# Mutational analysis of a minibinder against a stress-response A/B barrel domain-containing protein

Target sequence: MHVHCVLVKLHDHTKIDVCRDLMKSMHGRIDDMIDLRVDVNNLDGGYSCDLSLTTTWPDLAAYQRYTTDPVHLEVRAHVLELMADAMTVDYFLDPLDAPAGER

Starting binder sequence: MKKEEVLEILREAELFFENKSGDSLIFIVRHPLLKPNEPQVLMVKKDGKVIIFPPDPGFNEKNIPKTKNKEKAIKKVEEFLA

The two are predicted to dock like this:
Amino acid sequence: MHVHCVLVKLHDHTKIDVCRDLMKSMHGRIDDMIDLRVDVNNLDGGYSCDLSLTTTWPDLAAYQRYTTDPVHLEVRAHVLELMADAMTVDYFLDPLDAPAGER
Amino acid sequence: MKKEEVLEILREAELFFENKSGDSLIFIVRHPLLKPNEPQVLMVKKDGKVIIFPPDPGFNEKNIPKTKNKEKAIKKVEEFLA
């Protein structure tokens, strides 16, 4: 499986819930997406971001199709207006680290 | 951005991708007026608003076949913004 993880800083912290809801609106609307998580930061720190977006895919090709998906691109257009900065990591999910069978 | 400017960009650009959302025509193009040497998403809304933004960091135009159907793309914009 392929995982795409994004850590996001917003221009305006009061927009955290707006941004989270925009990202979560993709749920059930993106082909081949295994999992979508949007999680809000709960600690203050000099290195802290405001949100994390984590998406899980069967393979890299599925994630690559997501980068041109029209539902995703509509959401991205709105998120980028809120976003001051972001960092990403992409990785293969190790079977030993795979979640337990229930989520 | 006006309709005629969008059409001129599409005529001159390298067109990598075209798709449609219910309210938008969506293109991925390279054109120096958008950003030199970098692909950009060009999103044309039905009300005439044009939104330009970078694609995801994982996007790679080499993994997407270039389309040769610029005439169809131009015609879609003309009809969409009529």
């Amino acid at each position: 499986m392929h995982v795409h993880c994004v850590l996001v800083k917003l221009h305006d912290h009061t927009k955290i819930d707006v941004c989270r809801d925009l990202m979560k609106s993709m749920h059930g609307r993106i082909d081949d997406m295994i999992d979508l998580r949007v999680d809000v930061n709960n600690l203050d720190g000099g290195y802290s971001c405001d949100l994390s977006l984590t998406t899980t895919w069967p393979d890299l090709a599925a994630y690559q199709r997501y980068t041109t998906d029209p539902v995703h691109l509509e959401v991205r257009a709105h998120v980028l207006e809120l976003m001051a900065d972001a960092m990403t990591v992409d990785y293969f999910l190790d079977p030993l680290d795979a979640p337990a069978g229930e989520r | 951005m006006k309709k005629e400017e969008v059409l001129e960009i599409l005529r001159e650009a390298e067109l990598f991708f075209e798709n449609k959302s219910g309210d938008s025509l969506i293109f991925i193009v390279r054109h120096p007026l958008l950003k030199p040497n970098e692909p950009q998403v060009l999103m044309v809304k039905k009300d005439g608003k044009v939104i330009i933004f970078p694609p995801d960091p994982g996007f790679n135009e080499k993994n997407i076949p270039k389309t040769k159907n610029k005439e169809k793309a131009i015609k879609k914009v003309e009809e969409f913004l009529a």

The site is a largely helical surface of the target. The binder's strands cover target Pro70, Leu73, Ala77 and Leu80, while its polar groups engage target His72, Glu74 and Arg76. All structures and effects on binding are computed, and none has been tested experimentally.

Each round mutates the template, the best design so far, and mutations carry forward only when they yield a new template.

## Round 1: M43Q

Binder Met43, on strand 3, lies against target Leu73, Glu74 and Ala77. With M43Q, the design ranks far lower. No reliable bound arrangement emerges, possibly because a polar amide is costly to bury against this largely nonpolar patch.

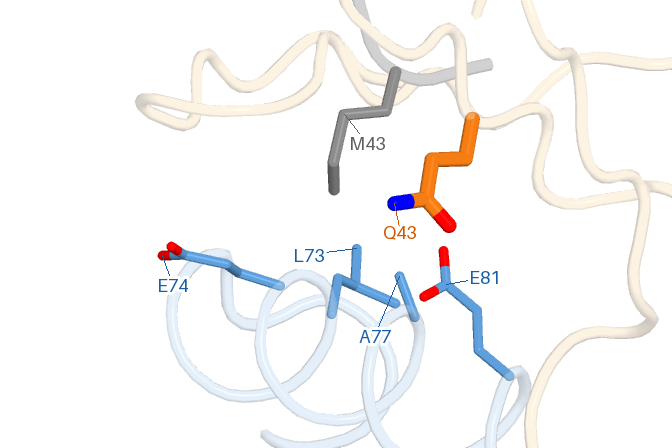
M43Q, with the old side chain gray, the new one orange, and target Leu73, Glu74, Ala77 and Glu81 blue. Here and below, any dashes link polar atoms that lie close in one sampled model; only those that persist from model to model count as bonds in the text.

## Round 2: I64Y

Binder Ile64, in a loop, only grazes target Thr68. I64Y is predicted to improve binding and enters the template. Tyrosine packs against Thr68 and hydrogen-bonds to it, probably suiting a residue that has both methyl and hydroxyl groups.

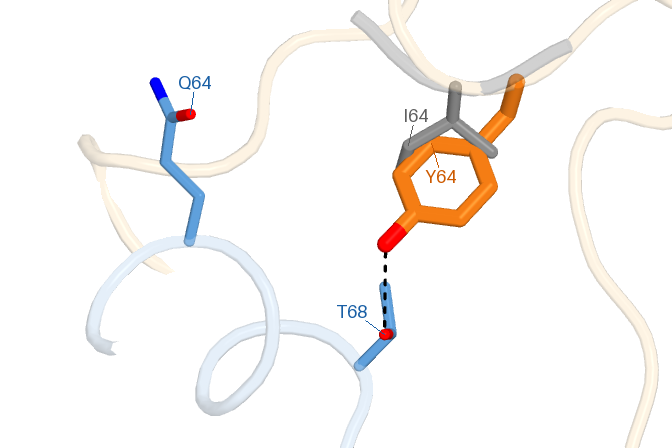
I64Y beside target Gln64 and Thr68.

## Round 3: F53M

Binder Phe53, on strand 4, contacts target Leu73, Arg76, Ala77 and Leu80. The F53M variant is predicted to bind much more weakly. Methionine misses Leu73, and binder Ser21 stops packing against target Glu74. In this template, the ring seems to cover the patch better.

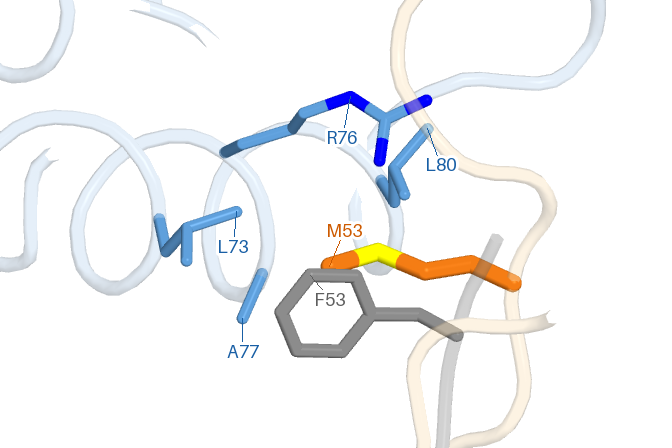
F53M with target Leu73, Arg76, Ala77 and Leu80.

## Round 4: E8K, M43V and F53M

Binder Glu8, in helix 1, has no stable target contact, while Met43 and Phe53 share target Leu73 and Ala77. Together, the mutations rank lower.

Lys8 stays unengaged, Val43 touches only Ala77, and Met53 keeps phenylalanine's partners. Binder Val41, Lys45 and Lys49 gain contacts with target Leu73, His78 and Glu81, respectively, but binder Pro55 loses its backbone hydrogen bond to target Arg76. The milder penalty than in round 3 suggests that Val43 helps accommodate Met53.

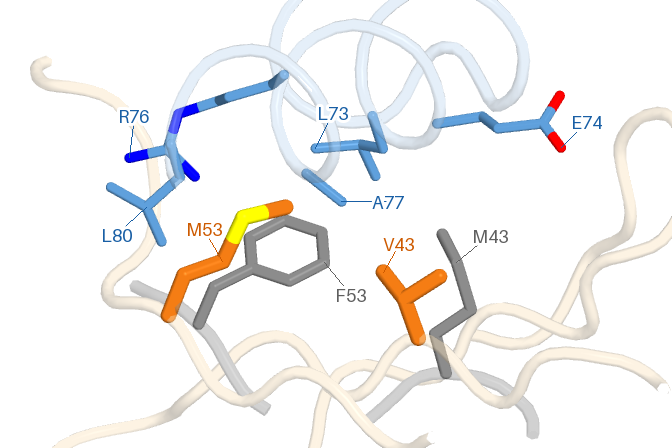
F53M and M43V facing target Leu73, Glu74, Arg76, Ala77 and Leu80.

## Round 5: M43V, K45F and I52V

On binder strand 3, Met43 covers target Leu73, Glu74 and Ala77, and Lys45 forms a salt bridge with Glu74. Ile52, on strand 4, has no lasting contact. The combination is predicted to bind more tightly and becomes the template.

Val43 keeps Ala77, while Phe45 spreads across target Glu74, Ala77 and His78. Binder Val41 reaches Leu73, binder Asp23 gains a backbone hydrogen bond to Glu74, and binder Lys49 pairs with target Glu81, although Pro55 again loses its bond. Broader packing and the new polar contacts may outweigh the losses, but no single mutation can be credited.

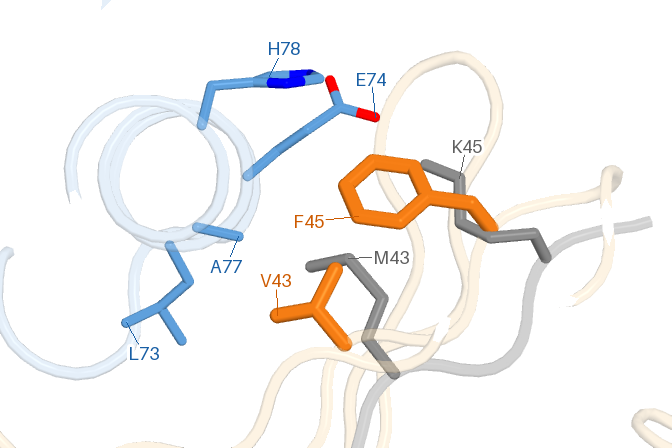
M43V and K45F with target Leu73, Glu74, Ala77 and His78.

## Round 6: P57E

In the current template, binder loop residue Pro57 rests on target His4 and Thr88 and makes a backbone hydrogen bond to Tyr63. P57E is predicted to impair binding severely.

Glutamate lands near the negatively charged target Asp90. Binder Asp56 loses its hydrogen bond to target His72 and its packing against Arg76, and binder Gly58 loses its backbone bond to target Gln64. Repulsion and the loss of proline's rigidity may both unsettle the loop.

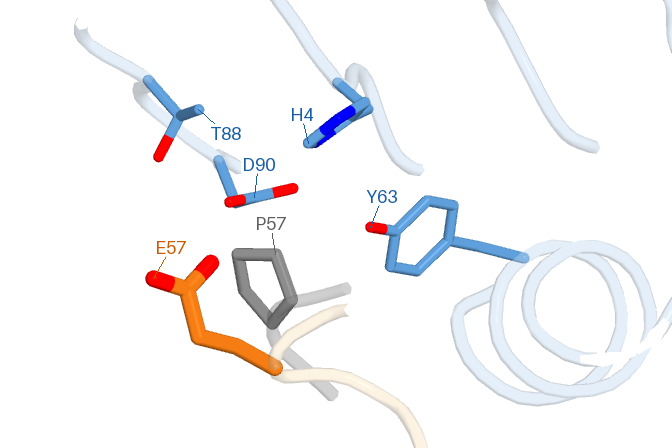
P57E near target His4, Tyr63, Thr88 and Asp90.

## Round 7: G22H, S24T and P57A

Binder loop residue Gly22 brushes target Glu74, which Ser24 on strand 2 holds through packing and hydrogen bonding. Pro57 meets target His4, Tyr63 and Thr88. The variant ranks lower.

Thr24 preserves serine's contacts, and His22 gains a backbone bond to Glu74 as binder Asp23 loses its own. Ala57 gives up proline's contacts and merely skims target Asp90, a plausible cause that this round does not isolate.

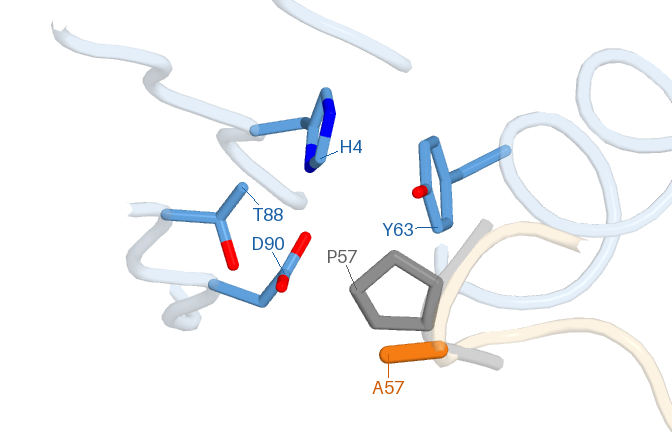
P57A with target His4, Tyr63, Thr88 and Asp90.

## Round 8: K20R

Binder Lys20, on strand 1, makes marginal contact with target Pro70. K20R leaves predicted binding essentially unchanged and is not kept. Arginine is equally peripheral and carries the same charge, which probably explains the indifference.

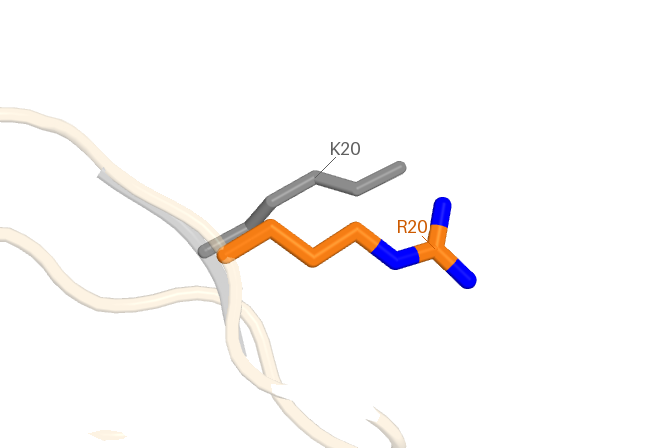
K20R, with no target residue near enough to draw.

## Round 9: P57F

Binder Pro57, set against target His4, Tyr63 and Thr88, becomes phenylalanine. The design is predicted to bind far more weakly. Phe57 instead packs against target Gln64 and makes a backbone bond to Thr67, while binder Asp56 and Gly58 suffer the same losses as in round 6. Because phenylalanine is uncharged, loop shape looks like the common factor.

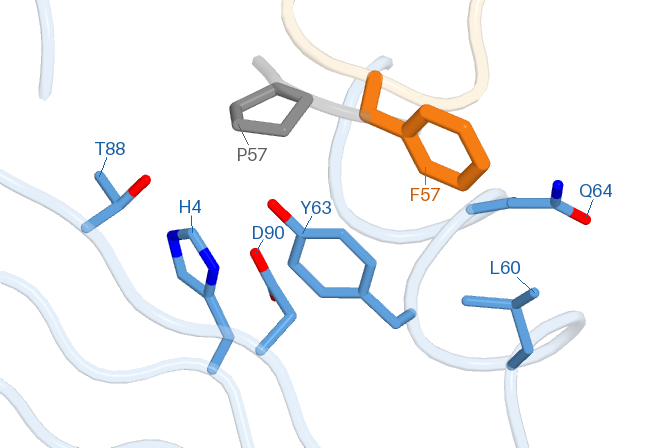
P57F among target His4, Leu60, Tyr63, Gln64, Thr88 and Asp90.

## Round 10: F53M

Binder Phe53 still contacts target Leu73, Arg76, Ala77 and Leu80, now in a template carrying Val43, Phe45 and Val52. Here F53M is predicted to improve binding, and it is retained.

Methionine keeps all these partners, including the Leu73 it missed in round 3. The round 5 mutations may let its flexible chain settle better, although the contacts alone do not explain its advantage over phenylalanine.

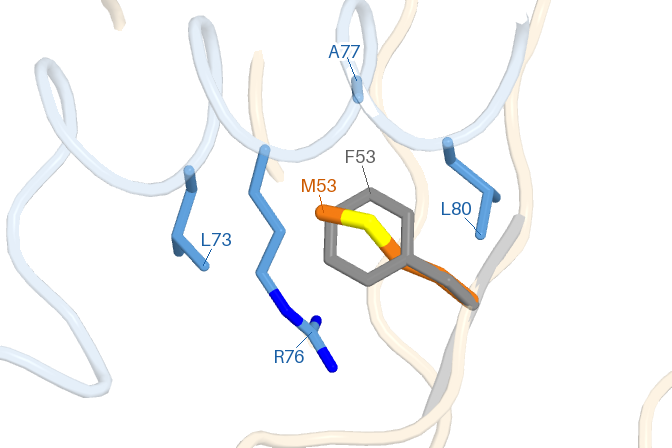
F53M against target Leu73, Arg76, Ala77 and Leu80.

## Round 11: F45Y

Binder Phe45 now lies on target Ala77 and His78. Adding a hydroxyl through F45Y ranks the design far lower. Tyr45 retains only His78, and binder Asp23 and Ser24 lose their hydrogen bonds to target Glu74. The hydroxyl may displace the ring and disturb this polar network.

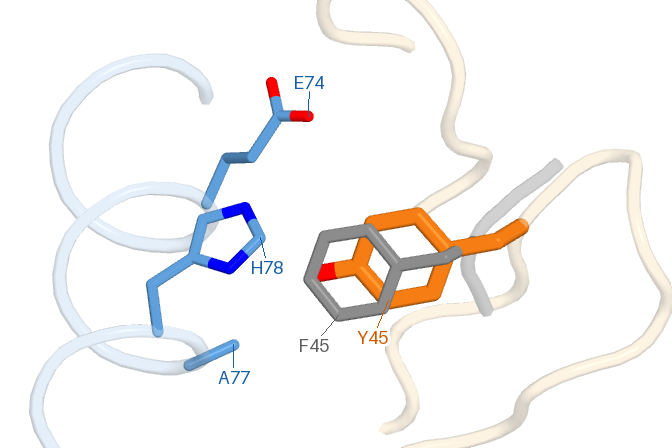
F45Y beside target Glu74, Ala77 and His78.

## Round 12: F45N, F59W and Y64E

Binder Phe45 covers target Ala77 and His78, while loop residues Phe59 and Tyr64 meet target Thr68. These mutations are predicted to impair binding greatly.

Asn45 has no persistent contact, Trp59 shifts to target Thr67, and Glu64 scarcely reaches Thr68. Binder Ser24 loses its backbone bond to target Glu74, and binder Val41 leaves target Leu73. Lost aromatic packing is a likely cause, though the individual effects cannot be separated.

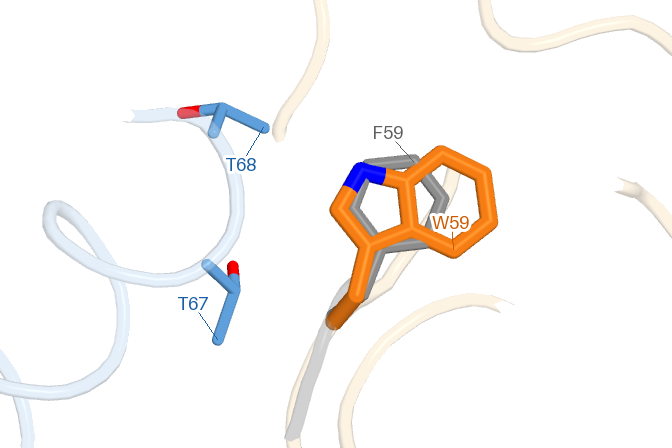
F59W with target Thr67 and Thr68.

## Round 13: M53R, P55V and P57S

Binder Met53 sits among target Leu73, Arg76, Ala77 and Leu80, Pro55 lightly touches Arg76, and Pro57 meets His4 and Tyr63. The variant ranks much lower. It cannot be placed confidently on the target, perhaps because arginine brings positive charge beside Arg76 while removing the prolines loosens the loop.

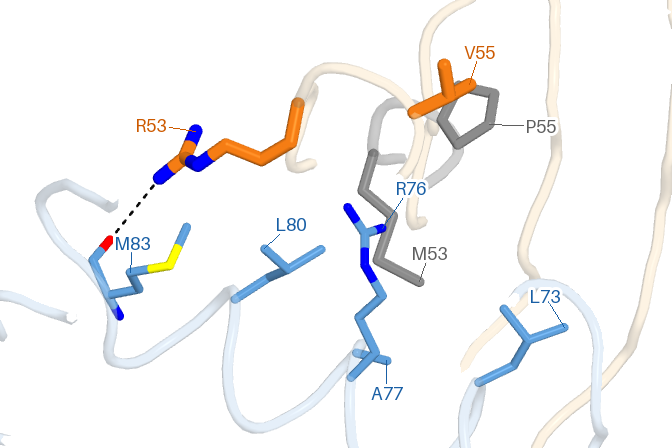
M53R and P55V with target Leu73, Arg76, Ala77, Leu80 and Met83.

## Round 14: I51Y, D56H and P57Y

Binder Ile51, on strand 4, contacts target Ala77 and Glu81. In the following loop, Asp56 touches target Thr67, hydrogen-bonds to His72 and forms a salt bridge with Arg76, while Pro57 engages His4 and Tyr63. This combination ranks far lower. Its bound geometry is uncertain, but losing the aspartate's charge and crowding the loop with rings could both contribute.

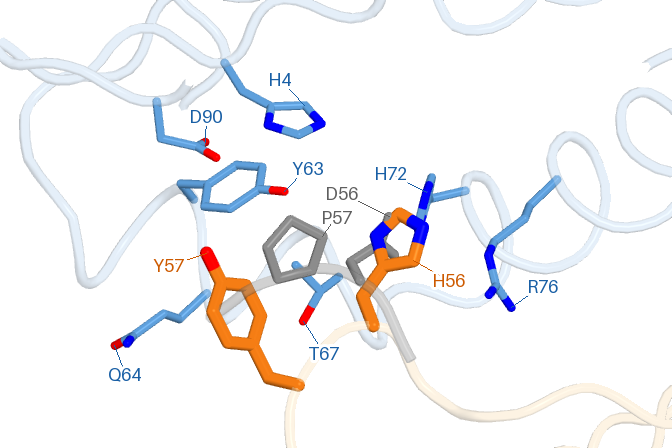
D56H and P57Y near target His4, Tyr63, Thr67, His72 and Arg76.

## Round 15: E8K

Binder Glu8 has no consistent partner on the target. Reversing its charge makes little difference to predicted binding, and the template stands. Lys8 also lacks a partner, suggesting that charge matters little here, although binder Pro57 regains contact with target Thr88.

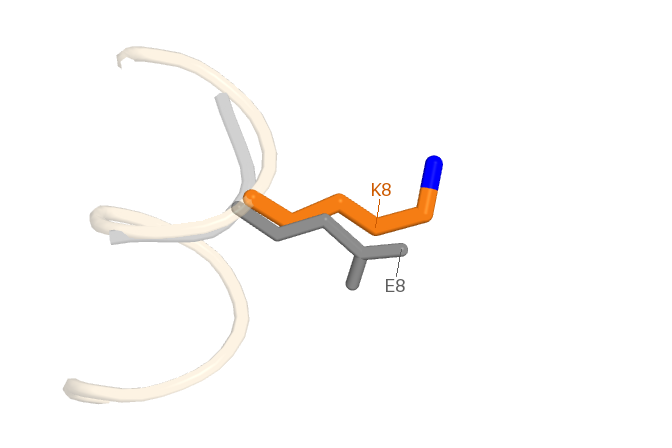
E8K, with no target residue close enough to show.

## Round 16: I51R

Binder Ile51 rests against target Ala77 and Glu81. With I51R, the design is predicted to bind more weakly. Arginine keeps this packing and forms a salt bridge with Glu81, but binder Lys49 loses its own bridge and packing there, and binder Ser24 loses its backbone bond to target Glu74. The new ion pair apparently just displaces an existing one.

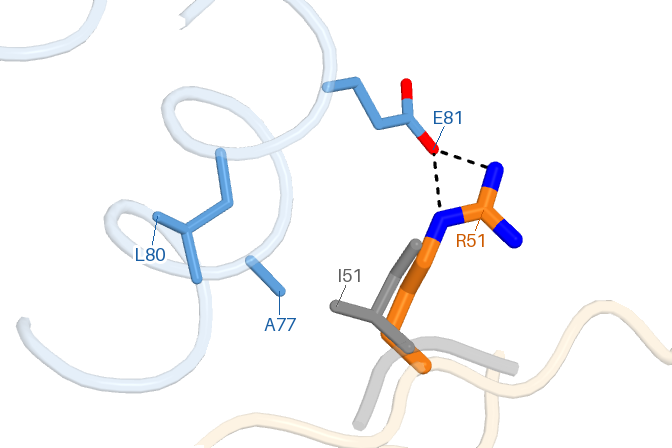
I51R beside target Ala77, Leu80 and Glu81.

## The final design and what the predictions favor

The best design carries M43V, K45F, I52V, F53M and I64Y. It ranks far higher than the start, and its interface is modeled with confidence.

Final binder sequence: MKKEEVLEILREAELFFENKSGDSLIFIVRHPLLKPNEPQVLVVFKDGKVIVMPPDPGFNEKNYPKTKNKEKAIKKVEEFLA

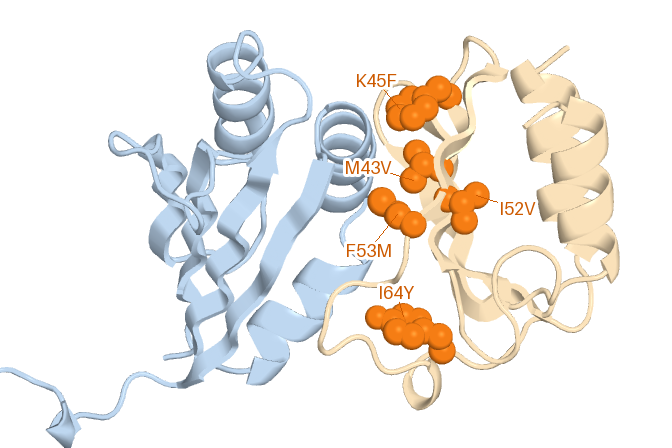
The final complex, with the target pale blue, the binder pale orange, and side chains that differ from the start as orange spheres.

The predictions favor a nonpolar binder sheet over target Leu73, Ala77, His78 and Leu80, with compact Val41 and Val43, aromatic Phe45, and aliphatic Ile51. Methionine is favored over phenylalanine at binder position 53 only alongside the round 5 mutations.

Around this core, they favor binder Ser21, Asp23 and Ser24 hydrogen-bonding to target Glu74, binder Lys49 pairing with target Glu81, and binder Phe59 and Tyr64 covering target Thr68. The binder loop fares best with acidic Asp56 facing target His72 and Arg76, followed by rigid Pro57.

The models argue against polar substitutions in the core, even a hydroxyl on Phe45, against replacing Pro57, and against adding a positive charge that competes with Lys49.